# Side-chain swaps in a nanobody against a bacterial DUF433 protein

The target was a bacterial DUF433 domain-containing protein: MSRPPRILRKPGVCGGDACVRGTRIPVWTLVRMRQLGVPEAEILRSYPSLRAADLAHAWTYAEAHREQIEQAIRENEEDE

The starting binder was a nanobody (VHH): QLQLVESGGGLVQAGGSMRLSCAASRNLDLFAMGWHRQAPGKQRELVAKIKYASPDYADSVKGRFTISRDNTKNTVYLQMNSLKVEDTAVYYCAALRLGGRSEYWGQGTQVTVSS

Backbone model:
């Protein structure tokens, strides 16, 4: 409880999106990769600074902030 | 929108090396990135692509070319080693939005390999 959270949301960092602490990797991006069927092993290879525990924290955060994450995903999509 | 600008092309002797860069106007995390080339009188062909951390290459360049990306710099690279005269072409950077249909292309950079 006294440790800084693994997922941080700060103005000016990741455009204000929730990110894995110490990185600029937004939680919504990780969630979108999962939705697109990317295995966790490939996500970890894409971001060498991440550990499996970081993904676990990201998933827990996304479950607790479902609307926030879904909105961020929608806002990023510019499909035809 | 996504803008792509290639650089790094030029003249190189056969057997030499060259690195192409593709600078993007925004983050590339959710894009599949690729390099294509078009030699005079030929159709544009895929050279290399990278989806997340998974690269894939045309048979003609395997072992000689390496695609990589640095998403913190919004940049994709093509390292070309052991260049051959047949590698002479205009090289184009391309992006395909994952989960969608949007496709973006740069204007190309000329690579000329002399014997």
């Amino acid at each position: 409880m006294s440790r800084p959270p693994r997922i941080l949301r700060k103005p000016g960092v990741c455009g204000g999106d929730a990110c894995v602490r110490g990185t600029r990797i937004p939680v919504w991006t990780l969630v979108r990769m999962r939705q697109l069927g990317v295995p966790e092993a490939e996500i970890l290879r894409s971001y060498p600074s991440l550990r499996a525990a970081d993904l676990a924290h990201a998933w827990t955060y996304a479950e607790a902030h479902r609307e926030q994450i879904e909105q961020a995903i929608r806002e990023n999509e510019e499909d035809e | 929108q996504l803008q792509l600008v290639e650089s790094g092309g030029g003249l190189v002797q056969a057997g030499g090396s060259m690195r192409l860069s593709c600078a993007a106007s925004r983050n590339l995390d959710l894009f599949a990135m690729g390099w294509h080339r078009q030699a005079p009188g030929k159709q544009r062909e895929l050279v290399a692509k990278i989806k997340y951390a998974s690269p894939d290459y045309a048979d003609s360049v395997k072992g000689r070319f390496t695609i990589s990306r640095d998403n913190t710099k919004n940049t994709v690279y093509l390292q070309m080693n052991s260049l051959k005269v047949e590698d002479t072409a205009v090289y184009y950077c391309a992006a395909l939005r994952l989960g969608g249909r949007s496709e973006y292309w740069g204007q190309g950079t000329q690579v000329t390999v002399s014997s």

The site was mostly helical. Target Trp28, Thr29, Arg32, Met33, Leu36 and Val38 offered considerable nonpolar surface, accompanied by Glu42, Arg45, Ser46 and Tyr47 and by a polar, acidic stretch from Asn76 to Glu80. The nanobody's CDR1 loop lay against target Trp28, Thr29, Arg32 and Tyr47, CDR2 sat around target Glu42, and CDR3 reached the acidic stretch.

All structures and effects on binding described here came from computation, not experiment. Residues are numbered sequentially along each chain, without an antibody numbering scheme. Every swap was in the binder, and each step was made on, and compared with, the best design so far.

## Step 1: Gly99Arg

Gly99Arg, in CDR3, was expected to reduce affinity. Glycine had only grazed target Arg32 and Leu36, and with arginine the binder could not be placed reliably. A long, positive side chain may have been unwelcome beside target Arg32.

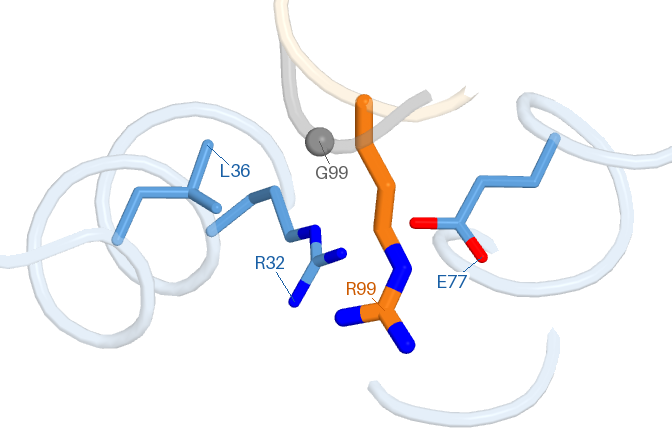
Gly99Arg near target Arg32, Leu36 and Glu77, with the old side chain gray, the new one orange and target residues blue. These views use one predicted model apiece and draw its polar contacts as dashes; the description keeps to bonds found in a majority of the models.

## Step 2: Leu28Thr + Arg101Asp

Predicted affinity was far lower with Leu28Thr + Arg101Asp, in CDR1 and CDR3. Neither original residue had touched the target consistently, and the variant's binding geometry was uncertain, so contacts did not explain the loss.

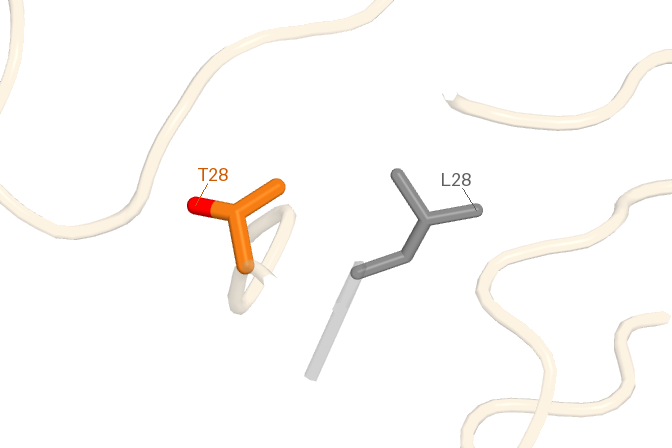
Leu28Thr, with the variant overlaid on the earlier design's pose and no target residue close enough to draw.

## Step 3: Asp29Trp + Arg97Phe

Asp29Trp + Arg97Phe gave a poorer predicted binder. In CDR1, Asp29 had rested against target Thr29 and hydrogen-bonded to Tyr47, while Arg97 in CDR3 had bonded to the backbone of target Asn76. No dependable model emerged, perhaps because bulky aromatic rings could not replace these polar links.

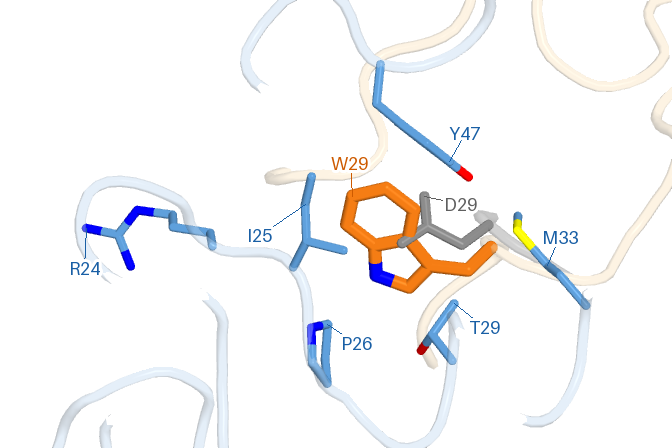
Asp29Trp among target Arg24, Ile25, Pro26, Thr29, Met33 and Tyr47.

## Step 4: Leu98Val

Leu98Val, in CDR3, was expected to enhance affinity and was carried forward. Leucine had merely brushed target Leu36, whereas valine packed against it. The backbone of binder Ala53 also gained a hydrogen bond to target Glu42. The shorter, beta-branched side chain may have let the whole binder seat more snugly.

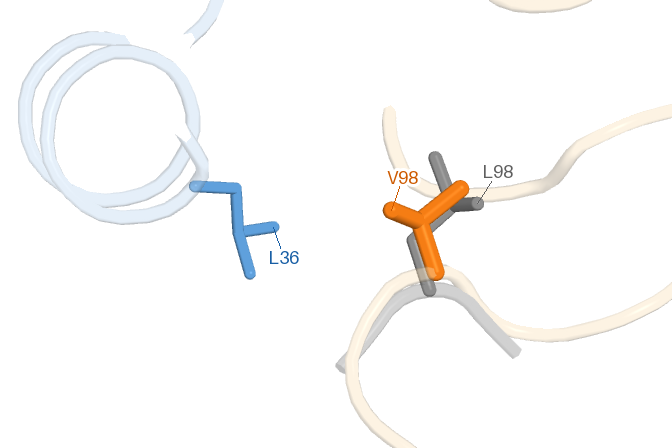
Leu98Val beside target Leu36.

## Step 5: Leu30Tyr + Arg97His

Leu30Tyr + Arg97His was predicted to destabilize the complex. In CDR1, Leu30 had nestled among target Trp28, Thr29, Arg32 and Met33, and tyrosine exchanged the Thr29 and Met33 contacts for Leu36. Histidine gave up arginine's hydrogen bond to target Asn76 and salt bridge to Glu80, and binder Val98 lost its packing. Both new side chains hydrogen-bonded to target Glu77, but this apparently did not repay the losses.

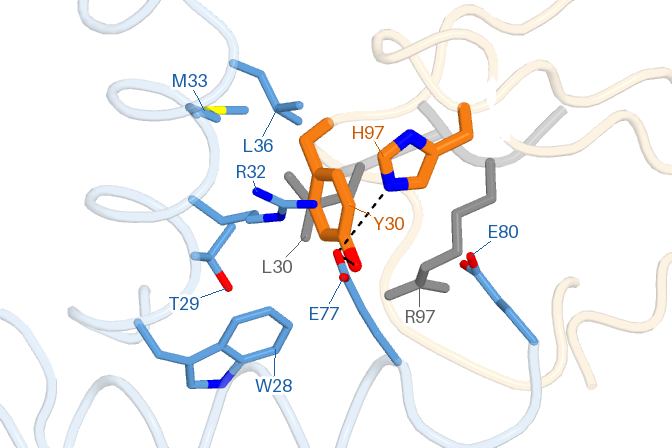
Leu30Tyr + Arg97His with target Trp28, Thr29, Arg32, Met33, Leu36, Glu77 and Glu80.

## Step 6: Leu30His + Tyr104Glu

Leu30His + Tyr104Glu was predicted to be highly damaging, and the binder's placement became uncertain. Histidine put a polar ring into leucine's largely nonpolar seat. Glutamate added negative charge in CDR3, where tyrosine had lightly touched target Glu80. Either could have been responsible.

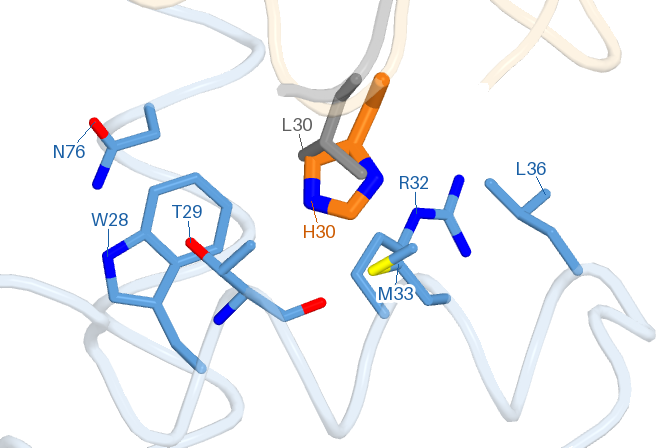
Leu30His among target Trp28, Thr29, Arg32, Met33, Leu36 and Asn76.

## Step 7: Tyr52Ala + Ser54Asn

The CDR2 pair Tyr52Ala + Ser54Asn made a much poorer predicted binder, with no trustworthy bound structure. Tyrosine had covered target Met33, Val38 and Glu42, and serine had hydrogen-bonded to that glutamate. Removing the ring probably left a gap, although the asparagine may also have contributed.

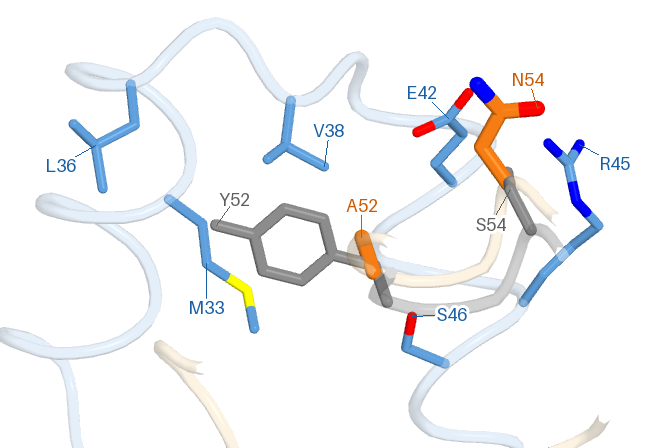
Tyr52Ala + Ser54Asn facing target Met33, Leu36, Val38, Glu42, Arg45 and Ser46.

## Step 8: Tyr52Phe + Arg101Asp

With Tyr52Phe + Arg101Asp, predicted affinity was higher, and both swaps joined Leu98Val in the best design so far. Phenylalanine kept the ring's contacts with target Met33, Val38 and Glu42, plausibly suiting this greasy patch better without a hydroxyl. Arginine had skimmed target Glu80, while aspartate made no lasting contact.

This step alone could not divide the credit. It did suggest that Leu28Thr had been the larger problem in step 2.

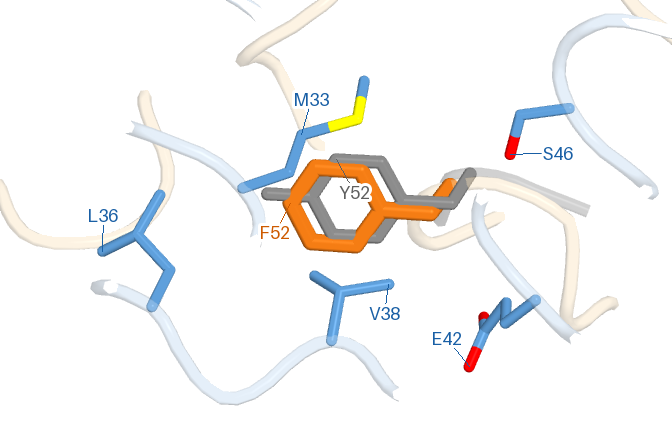
Tyr52Phe against target Met33, Leu36, Val38, Glu42 and Ser46.

## Step 9: Phe52Tyr + Val98Leu

Restoring two original residues with Phe52Tyr + Val98Leu was expected to reduce affinity sharply. Tyrosine still met target Met33 and Val38 but no longer Glu42, and leucine scarcely touched target Leu36. The backbone hydrogen bond of binder Ala53 moved from target Glu42 to Ser46, suggesting that CDR2 sat differently.

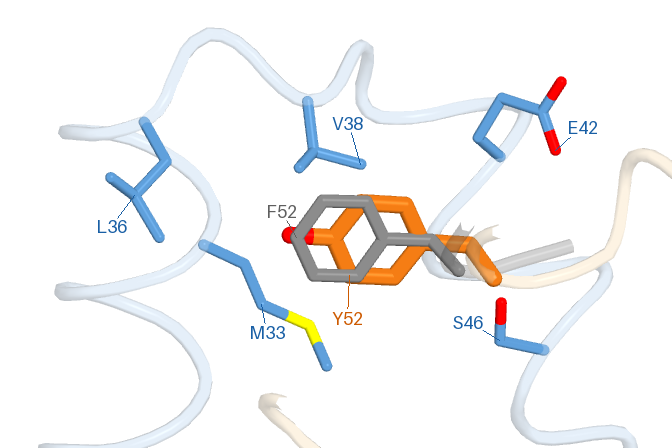
Phe52Tyr near target Met33, Leu36, Val38, Glu42 and Ser46.

## Step 10: Ala53Gln + Arg97Gln

Ala53Gln + Arg97Gln was predicted to be damaging. Binder Gln53 kept the backbone bond to target Glu42 and extended its packing from Arg45 to Glu42 and Ser46. Binder Gln97, however, made only glancing contacts, losing the bond to target Asn76 and the salt bridge to Glu80. Giving up a positive charge beside the acidic stretch was a likely cost.

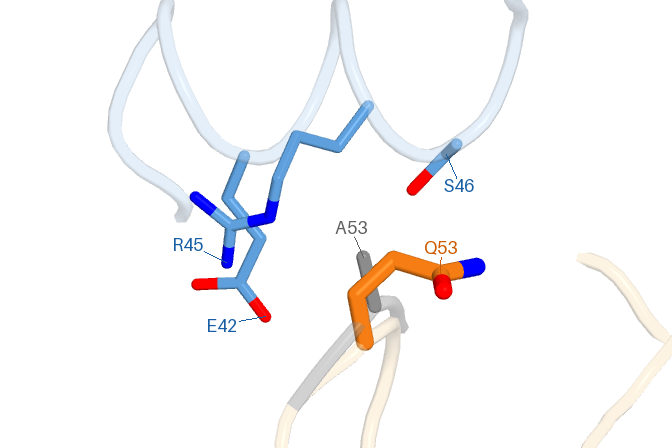
Ala53Gln beside target Glu42, Arg45 and Ser46.

## Step 11: Arg26Ser + Leu30Ser

Predicted affinity was much lower after Arg26Ser + Leu30Ser in CDR1, and the complex could not be modelled with confidence. Arginine had only brushed target Asn76, Asp79 and Glu80, whereas leucine had packed against target Trp28, Thr29 and Arg32. That made the small, polar serine at binder position 30 the stronger suspect.

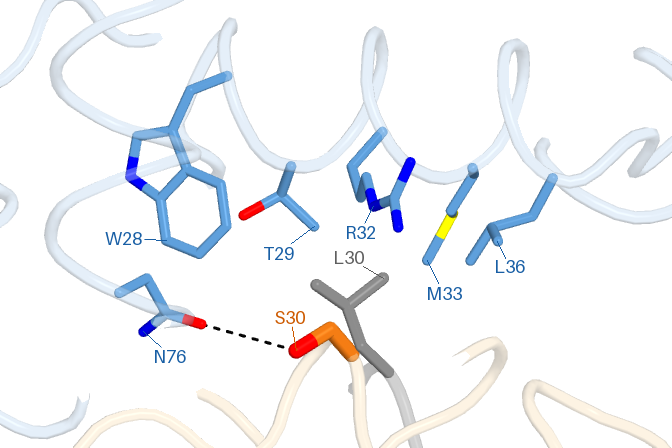
Leu30Ser among target Trp28, Thr29, Arg32, Met33, Leu36 and Asn76.

## Step 12: Met33Val + Ser102Arg

Met33Val + Ser102Arg was predicted to be advantageous, and both swaps were kept. The binder's own position 33, in CDR1, made no persistent target contact before or after. In CDR3, arginine replaced serine's hydrogen bond to target Glu80 with a marginal touch. Binder Arg97 gained packing against target Glu77, but the swapped residues' own contacts did not explain the gain.

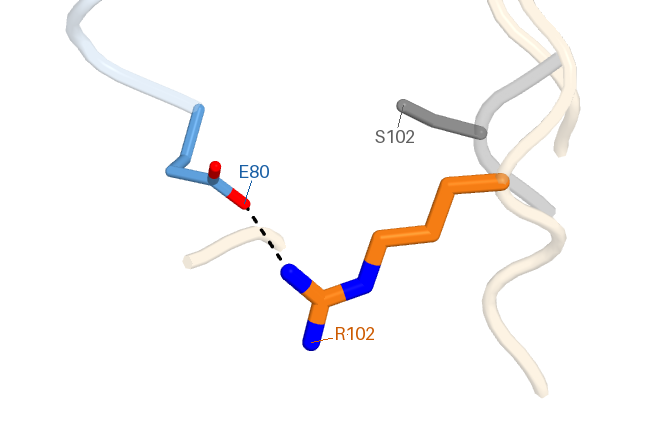
Ser102Arg beside target Glu80.

## Step 13: Phe52Tyr

On its own, Phe52Tyr yielded a poorer predicted binder. Both rings lay against target Met33, Val38 and Glu42, but with tyrosine, binder Val98 lost its packing against target Leu36. This isolated a preference for phenylalanine, possibly because the hydroxyl disturbed the fit along the nonpolar patch.

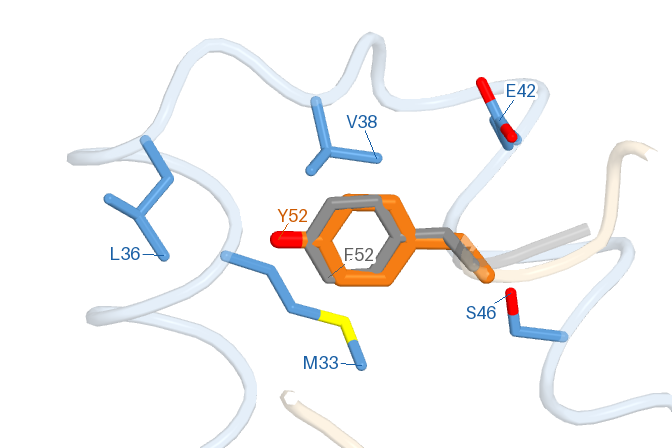
Phe52Tyr with target Met33, Leu36, Val38, Glu42 and Ser46.

## Step 14: Leu96Ile + Asp101Ser

Leu96Ile + Asp101Ser was predicted to be tolerated, with little change, and was not adopted. Neither CDR3 position engaged the target steadily in either form, although binder Asp29 lost its packing against target Thr29. The negative charge at binder position 101 therefore seemed dispensable.

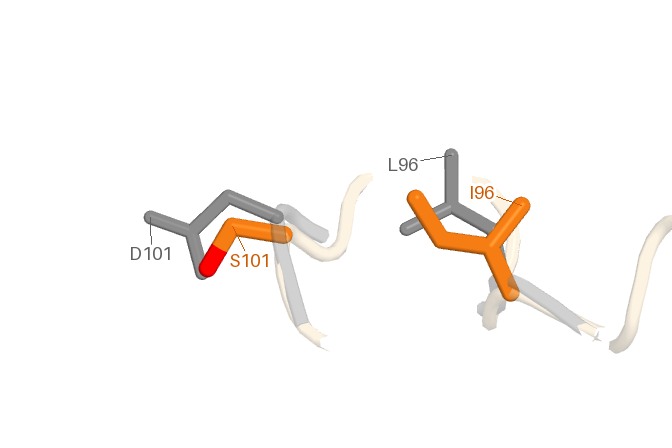
Leu96Ile + Asp101Ser, with no target residue near enough to draw.

## Step 15: Val98Leu

Val98Leu alone was predicted to destabilize the complex greatly. Leucine only grazed target Arg32 and Leu36. The backbones of binder Ala53 and Ser54 lost their hydrogen bonds to target Glu42, with Ala53 turning to target Ser46, and binder Asp29 came away from target Thr29. One extra carbon in CDR3 thus appeared to unsettle both other loops.

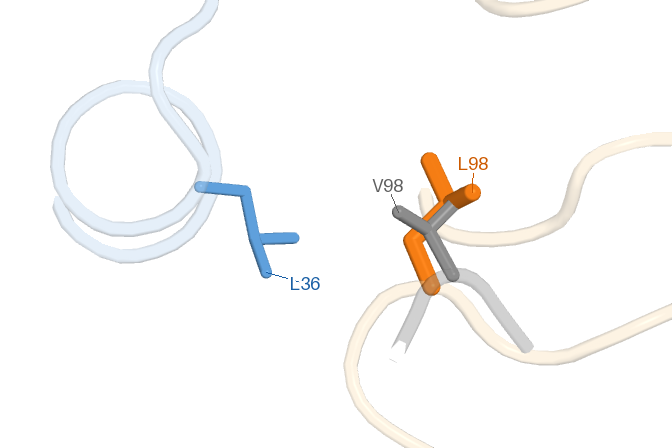
Val98Leu next to target Leu36.

## Step 16: Leu30Ala

Leu30Ala was expected to reduce affinity severely, and it left the binding mode uncertain. Alanine is nonpolar but was presumably too short to fill leucine's space among target Trp28, Thr29, Arg32 and Met33. This single swap supported the role of binder Leu30 that the paired swaps had only suggested.

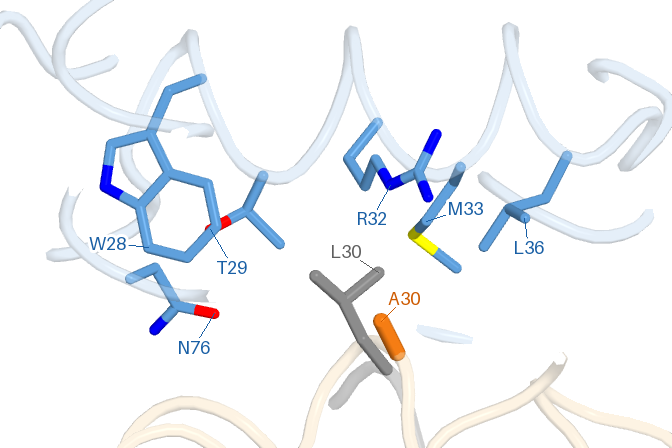
Leu30Ala among target Trp28, Thr29, Arg32, Met33, Leu36 and Asn76.

## Step 17: Ala53Asp + Arg97His

Ala53Asp + Arg97His lowered predicted affinity. Aspartate made a backbone bond to target Ser46 instead of Glu42, perhaps because the two acids repelled each other, and histidine bonded to target Glu77 instead of Asn76. The binder shifted, gaining polar links to target Asn76 and Asp79 while its own Asp29 lost hold of target Thr29 and Tyr47.

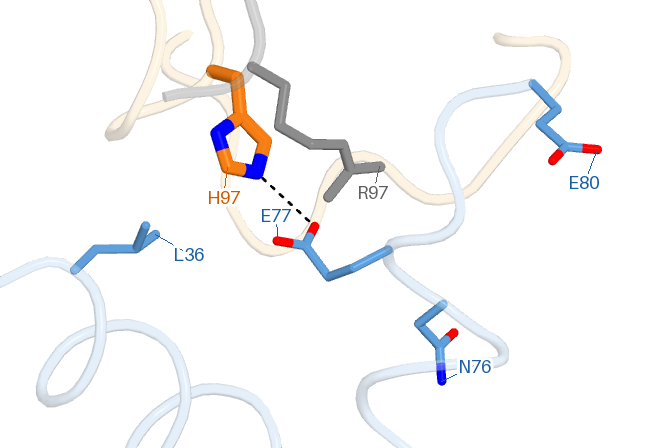
Arg97His near target Leu36, Asn76, Glu77 and Glu80.

## Step 18: Arg102Ser

Arg102Ser left predicted affinity about the same, so arginine stayed. Serine recovered its hydrogen bond to target Glu80, while binder Arg97 lost its bond to the backbone of target Asn76. Since this reversal made little difference, Met33Val probably supplied the gain in step 12, perhaps by influencing the shape of the binder's loops.

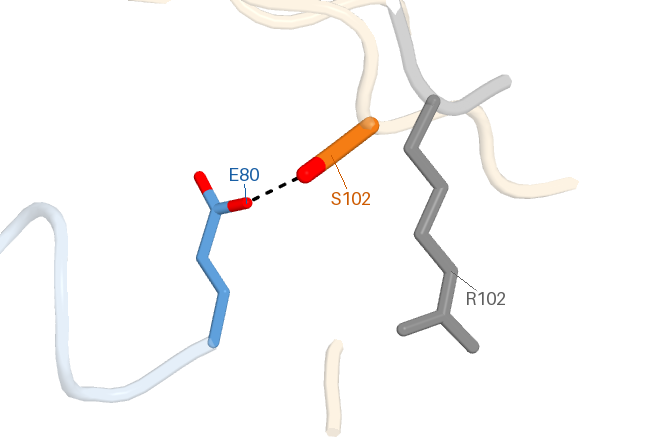
Arg102Ser beside target Glu80.

## Step 19: Ser54Lys + Arg97His

Ser54Lys + Arg97His produced a far poorer predicted binder. Serine had hydrogen-bonded to target Glu42 through both backbone and side chain, whereas lysine hardly touched it despite the complementary charge. Histidine lay against target Glu77 and Glu80 without arginine's bonds to Asn76. Both losses may have mattered.

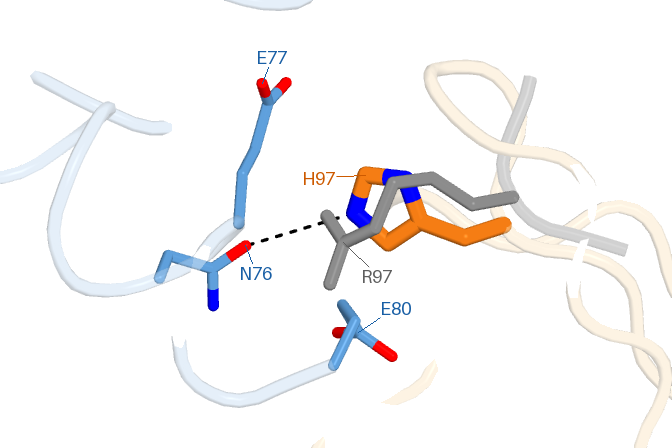
Arg97His with target Asn76, Glu77 and Glu80.

## The final design: Met33Val + Tyr52Phe + Leu98Val + Arg101Asp + Ser102Arg

The design from step 12 was the best overall. It was a far better predicted binder than the start, and its interface was modelled with confidence.

Its sequence was: QLQLVESGGGLVQAGGSMRLSCAASRNLDLFAVGWHRQAPGKQRELVAKIKFASPDYADSVKGRFTISRDNTKNTVYLQMNSLKVEDTAVYYCAALRVGGDREYWGQGTQVTVSS

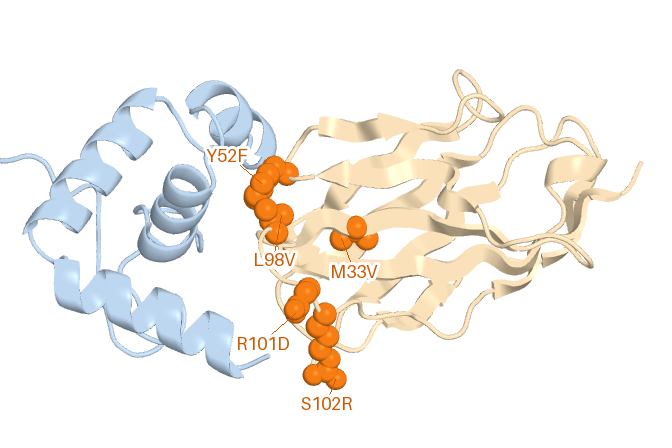
The final complex, with the target pale blue, the binder pale orange and side chains that differ from the start as orange spheres.

## What this target wants from a binder

The predictions favored closely fitted nonpolar side chains at three binder positions: leucine at 30 against target Trp28, Thr29, Arg32 and Met33; phenylalanine at 52 over target Met33 and Val38; and valine at 98 against target Leu36. A single swap supported each choice, and even the conservative alternatives Tyr52 and Leu98 were disfavored.

Around this core, the favored design used specific hydrogen bonds. Small binder residues Ala53 and Ser54 held target Glu42, binder Asp29 bonded to target Tyr47, and binder Arg26 and Arg97 reached target Asn76. Every variant lacking Arg97 had lower predicted affinity, but these polar positions were changed only in pairs, so their individual importance remained less certain. Binder positions 101 and 102 accepted serine with little effect, and valine at binder position 33 seemed to help indirectly.

The predictions argued against small or polar residues at binder position 30, loss of the ring at 52, and arginine at 99. They also discouraged trading the established bonds to target Glu42 and Asn76 for new contacts or an apparently attractive charge.